Biochemist: The target is a restriction enzyme from Enterobacteriaceae, or possibly one domain of it: MGRYSLDREGLVYAHEGNKGFSELVAEGAYKTFPADSDGILPLMDDEWFEDDVTSRVKEFVRTVWGEEHLQENLEFIAESLCLYAIKPKKGESALETIRRYLSTQFWKDHLKMYKKRPIYWLFSSGKEKAFECLVYLHRYNDATLSRMRTEYVVPLLARYQANIDRLNDQLDEASGGEATRLKRERDSLIKKFSELRSYDDRLRHYADMRISIDLDDGVKVNYGKFGDLLADVKAITGNAPEVI

The starting design is a 93-residue minibinder: MDVEDYFIDFPGNSDSKKKFELMIVLLFTIMLLLMQLDNSDDEEREELKEEILKLFKLMQYLQKSMKGDKKKREKFKKMIEALYPYYKEVYSE

Predicted starting complex, target first:
């Protein structure tokens, strides 16, 4: 049976018999939640990266509440989001709903909770959201922007181009409603590709400068060091972002 | 614990939809902070644990003050009751 015992009146019993919860953890019943390797957590509207915020939320739910309740718990979270935070979309799975919340609403809620002094900083390519990621402010260092470029943005540009090429090939043989659908998908990717190329140029510039932060200077000063690489700079710092 | 330290406009008793929304934000924020613990040095780890504990206290306060949908309130209660012992035992070293 489960490693936890819950009842309606109170305390969670984490063990059966004489074993304590620490013993169950040591036996592998409950695992630490794995850290990301580089402090860069993609926050995308689709599965462009295998290791992104959405996949980590899924694995966290699995780790804490168990495999046998995973789908039930994901559905509970998604249903709650659709009642309280975002509008439902036809045909979305629970995980797709969670991804949409994370990519469209979580940042606003995070800013509100932290009174515009966010501890996760949102890097955002712009209105098309061609690339977005969260970086925990204590995980930032002067190599973070270079790594963001080489490990995430440059490979994503290649993936966008490859998908545009694939859609162009499919369009050569499509007609009617299928052609209309494929054109819309391709045109959306072309807009994202254009935005991301521009973002990569700016990202390279700031990466070459090896921007450092000094948290003794406060969030306002440090958040302002990145021009428009970061989201909502004016709301956080009081000044419009520097444009290069 | 002073919950107003986290919110400019903390929801009142009659604003149950905002309380459910905030519970989800807190759940996701705790999830995100927990994954930083393994990559933090000893000093940063203790600061993170203090922040995470404050968020748990806020979740418990919100859960106790929630009204409306009994099924959803009970589900959140069960999730918190499983999550807090997990945090304490897995990360208390």

How do they meet?

Structural biologist: Every structure and outcome here is computed, not measured. Binder helix 1 lays F28, M31 and L32 against a hydrophobic surface that includes target V57, F60 and F106. Helix 3 sets M79, L83 and Y86 against the region around target V64 and W65, while helix 2 touches target Y114 and Y136. Each variant is built on and compared with the best design so far, the reference.

Biochemist: Is binding worse or better with M to F at position 35 and E to Q at position 74?

Structural biologist: Neither; predicted binding is about the same. In helix 1, the ring keeps methionine's contacts with target F33 and R56 and also reaches V57 and F60, without evident benefit. Position 74, in helix 3, has no lasting target contact either way.

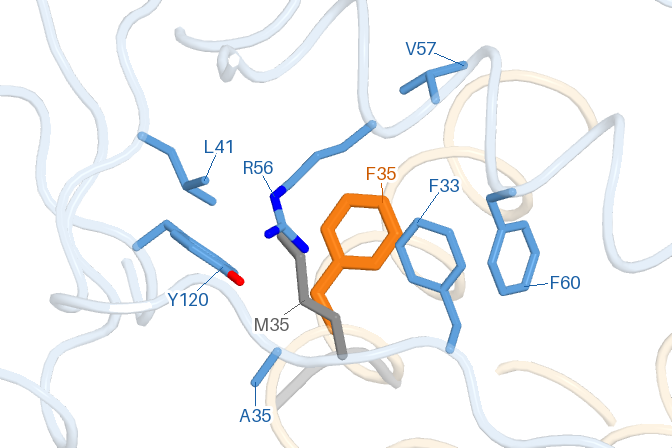
M to F at position 35 near target F33, R56, V57 and F60, with the old side chain gray, the new one orange and target residues blue. Only one of the repeated predictions is pictured each time, with dashes for its possible hydrogen bonds; the text counts only contacts that most of the models share.

Biochemist: Compared with the reference, does E to G at position 89 improve binding?

Structural biologist: No, modelled binding is on a par. Removing this helix 3 side chain gives up its contact with target F21, which therefore seems dispensable.

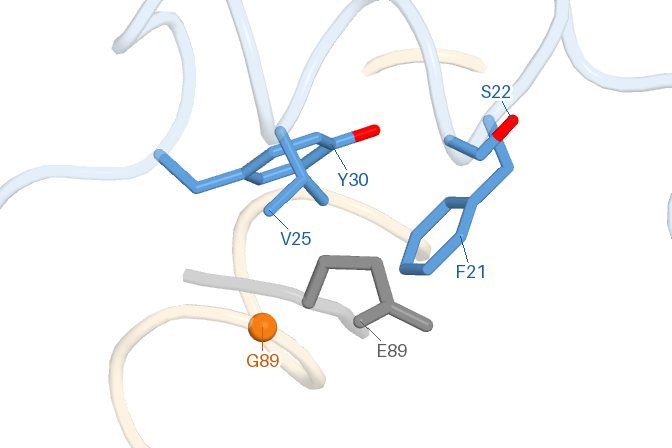
E to G at position 89, near target F21 and V25.

Biochemist: Can L to K at position 48, with E to M at position 74, be regarded as beneficial?

Structural biologist: No, the pair is predicted to be inconsequential. Lysine's long hydrocarbon stem may stand in for leucine in helix 2: it still lies against target Y136 and adds H138. Position 74 remains unengaged, and binder M31 loses target V57.

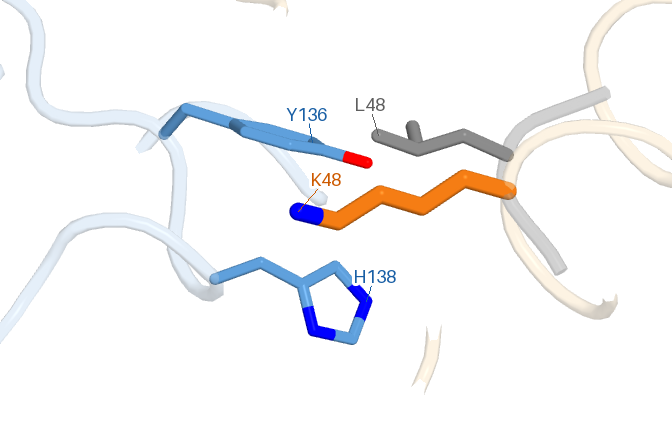
L to K at position 48, beside target Y136 and H138.

Biochemist: What would you anticipate from P to E at position 85?

Structural biologist: A predicted improvement, making this the reference. Proline only grazes target V12 and F21, whereas glutamate rests against Y4 and F21. That packing may help, but so may simply removing proline, which lacks the backbone NH needed for regular hydrogen bonding in helix 3.

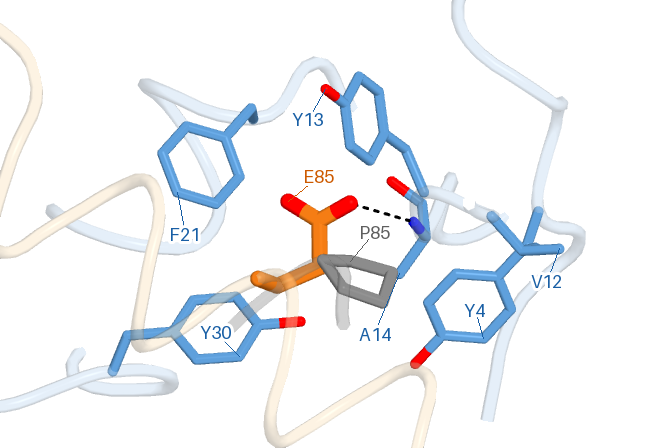
P to E at position 85, near target Y4, V12 and F21.

Biochemist: True or false: L to M at position 33, with E to L at position 85, strengthens binding.

Structural biologist: False; computed binding is essentially unchanged. In helix 1, methionine keeps target I119 but loses Y136. Leucine at 85 keeps target F21 but loses Y4, hinting that glutamate's charge isn't essential.

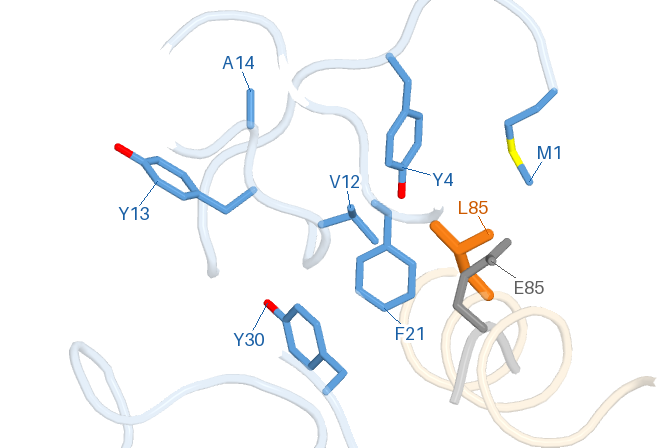
E to L at position 85, near target Y4 and F21.

Biochemist: Is binding worse or better with E to W at position 81?

Structural biologist: Neither, by prediction. In this comparison, neither side chain holds a stable target contact from helix 3, so the large ring adds no packing. Binder E85 also loses target F21.

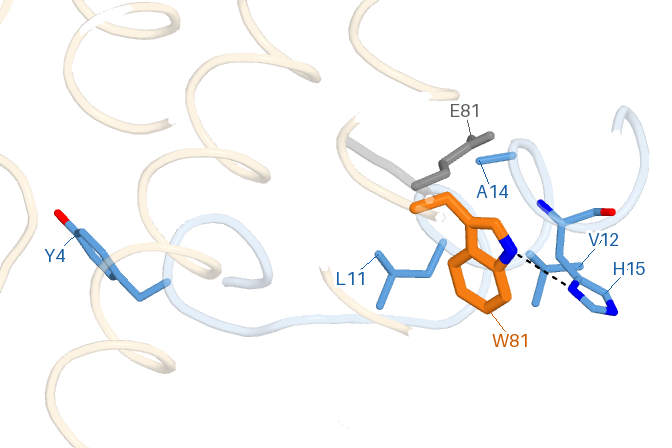
E to W at position 81, near target L11, V12 and H15.

Biochemist: Does the variant with F to Y at position 76 and Y to F at position 84 improve on the reference?

Structural biologist: No, expected binding is comparable. Both sit in helix 3. Binder Y76 still touches target F76, and its contact with target S80 becomes a hydrogen bond, which may only repay the cost of taking a hydroxyl out of water. Position 84 stays unengaged.

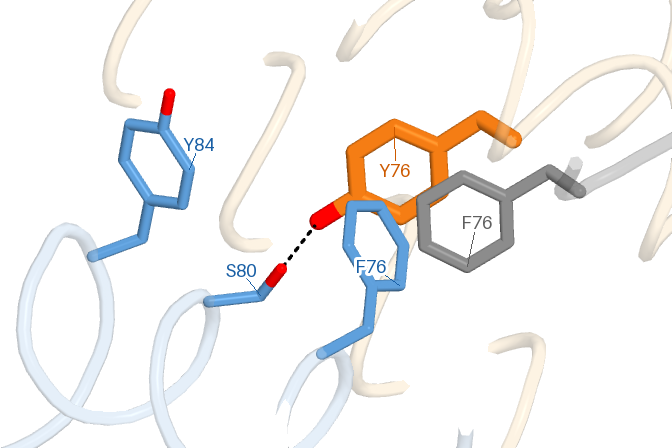
F to Y at binder position 76, beside target F76 and S80.

Biochemist: Is Y to L at position 86 a beneficial mutation?

Structural biologist: No, it is predicted to be detrimental. From helix 3, tyrosine nestles among target Y30, K31, T32, F60 and V64 and hydrogen-bonds to the F33 backbone. Leucine touches only target F21, and binder M79 loses its backbone hydrogen bond to target W65. Ring and hydroxyl may both matter, but they are removed together.

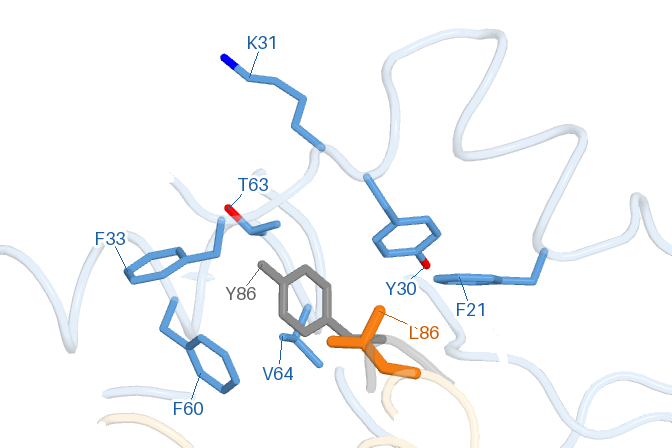
Y to L at position 86, among target F21, Y30, F33, F60 and V64.

Biochemist: What would you expect from E to F at position 89?

Structural biologist: Essentially no change in modelled binding. The ring retains glutamate's contacts with target F21 and V25 and adds Y30 and K31. Since glycine is also tolerated, this position seems to contribute little.

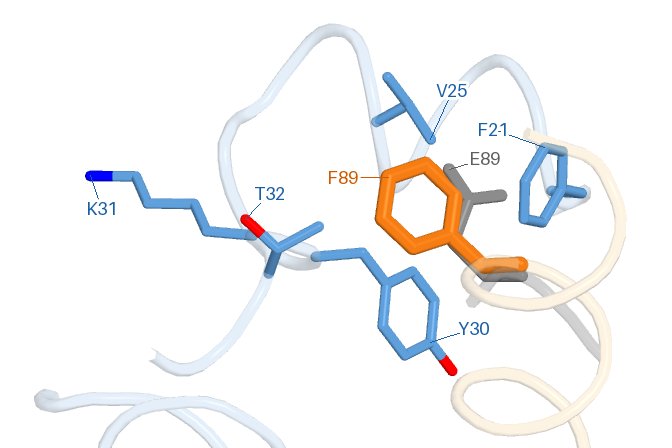
E to F at position 89, near target F21, V25, Y30 and K31.

Biochemist: True or false: L to A at position 53 strengthens binding.

Structural biologist: False; the prediction stays level. Neither residue engages the target consistently from helix 2. Helix 1 gains some contacts and sheds others, with no apparent net effect.

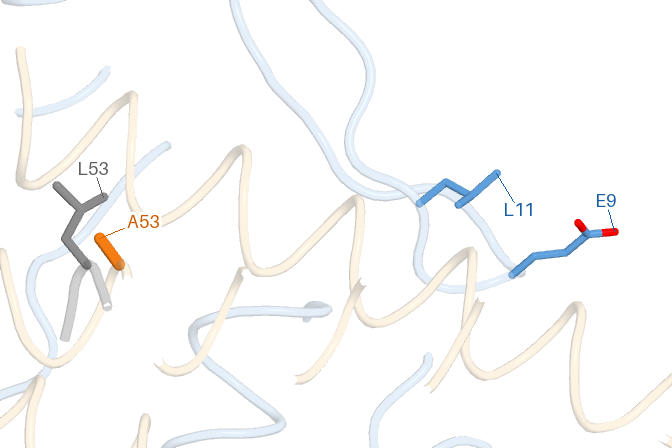
L to A at position 53, near target E9 and L11.

Biochemist: Is binding worse or better with F to E at position 20 and E to Y at position 85?

Structural biologist: Neither, as computed. In helix 1, glutamate keeps phenylalanine's contact with target Y84 and adds a hydrogen bond to it. Position 85 trades target Y4 and F21 for L11, and binder K72 loses its salt bridge to target E79. Gains and losses could be cancelling.

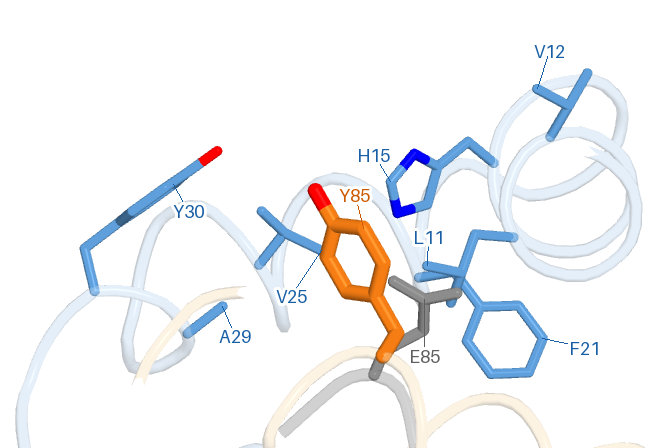
E to Y at position 85, near target L11 and F21.

Biochemist: Against the reference, does Q to T at position 36 improve binding?

Structural biologist: No, predicted binding is similar. The shorter helix 1 residue still hydrogen-bonds to target Y120 and touches Y136, but loses the bond to R139. Binder E85 also loses target Y4 and F21, suggesting that its earlier benefit owes more to removing proline.

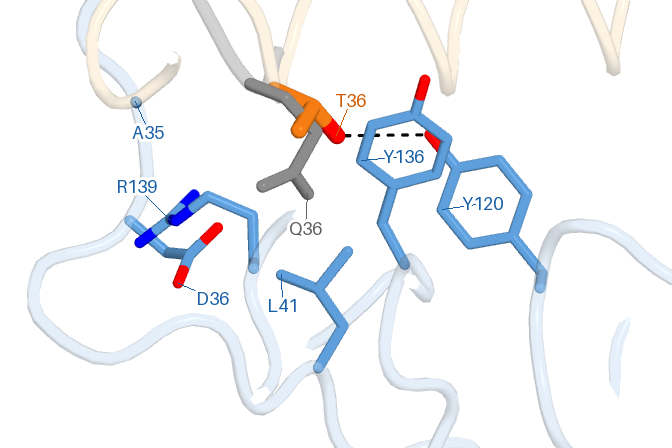
Q to T at position 36, near target Y120, Y136 and R139.

Biochemist: Can F to N at position 20, with D to Q at position 69, be considered beneficial?

Structural biologist: No, the computed effect is negligible. Asparagine still meets target Y84, so position 20 apparently needs no ring. In a loop, position 69 loses only a glancing contact with that same tyrosine.

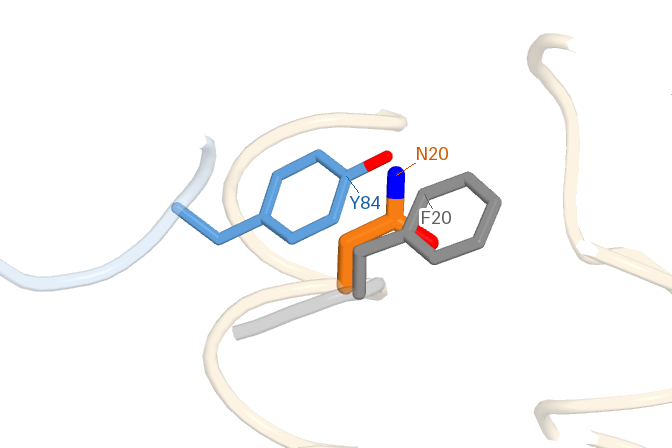
F to N at position 20, beside target Y84.

Biochemist: What do you anticipate from L to K at position 83?

Structural biologist: A decline in predicted binding. This helix 3 leucine sits against target F60, V64 and W65. Lysine loses F60, although it reaches Y30 and hydrogen-bonds to the V64 backbone. A charge is probably costly in such nonpolar surroundings. The binder also shifts, and its F20, E21 and I24 leave target Y84.

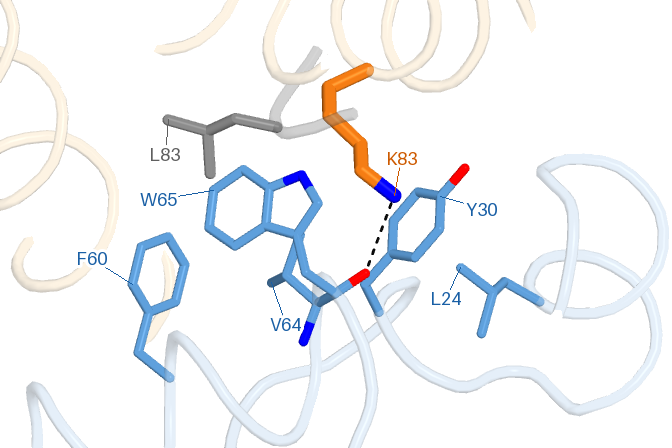
L to K at position 83, among target Y30, F60, V64 and W65.

Biochemist: True or false: F to V at position 28, with K to R at position 72, strengthens binding.

Structural biologist: True, predicted binding improves, and this becomes the reference. In helix 1, valine keeps target V57, L102 and F106 but gives up I77, L81, I98 and Y101. In helix 3, arginine keeps target F76, exchanging Y84 and the E79 salt bridge for L83 and a hydrogen bond to S80. The binder repositions, bringing its D9 against target K112. A smaller side chain might let it settle differently, but the contacts don't clearly explain the gain, and neither mutation can be credited alone.

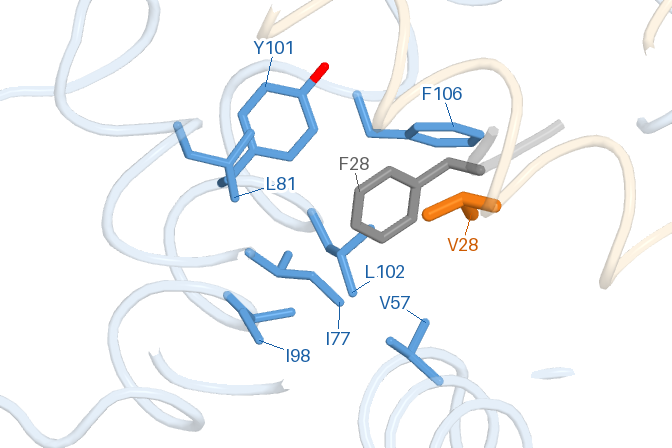
F to V at position 28, among target V57, L81, L102 and F106.

Biochemist: Which design is best overall?

Structural biologist: The one carrying P to E at position 85, F to V at position 28 and K to R at position 72. Its interface is modelled with confidence, and it is predicted to bind better than the start: MDVEDYFIDFPGNSDSKKKFELMIVLLVTIMLLLMQLDNSDDEEREELKEEILKLFKLMQYLQKSMKGDKKRREKFKKMIEALYEYYKEVYSE

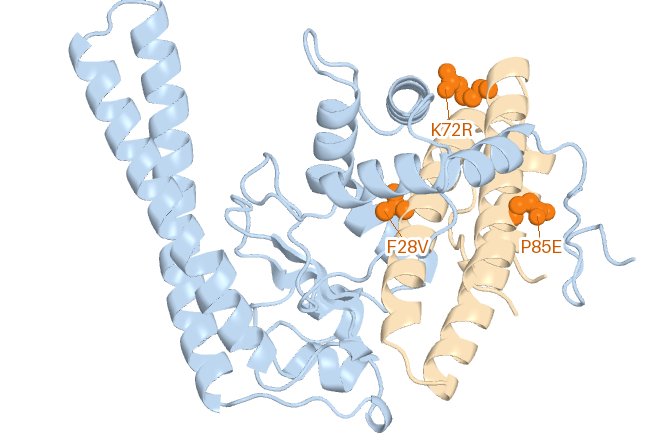
The final complex, with the target pale blue, the binder pale orange and side chains that differ from the start as orange spheres.

Biochemist: So what does this target want from a binder?

Structural biologist: The predictions favor leucine at binder position 83, against target F60, V64 and W65, and tyrosine at 86, combining aromatic packing with a bond to the target backbone. They disfavor lysine at 83, leucine at 86 and, apparently, proline at 85, where several replacements serve comparably.

They also favor valine at 28 paired with arginine at 72. Helix 1 presents a hydrophobic face throughout, including binder M31 and L32, though those two go untested. Positions 20, 36 and 89 tolerate the changes tried, and extra aromatic bulk at 35, 81 or 89 brings no predicted gain, so more contacts alone are a poor guide.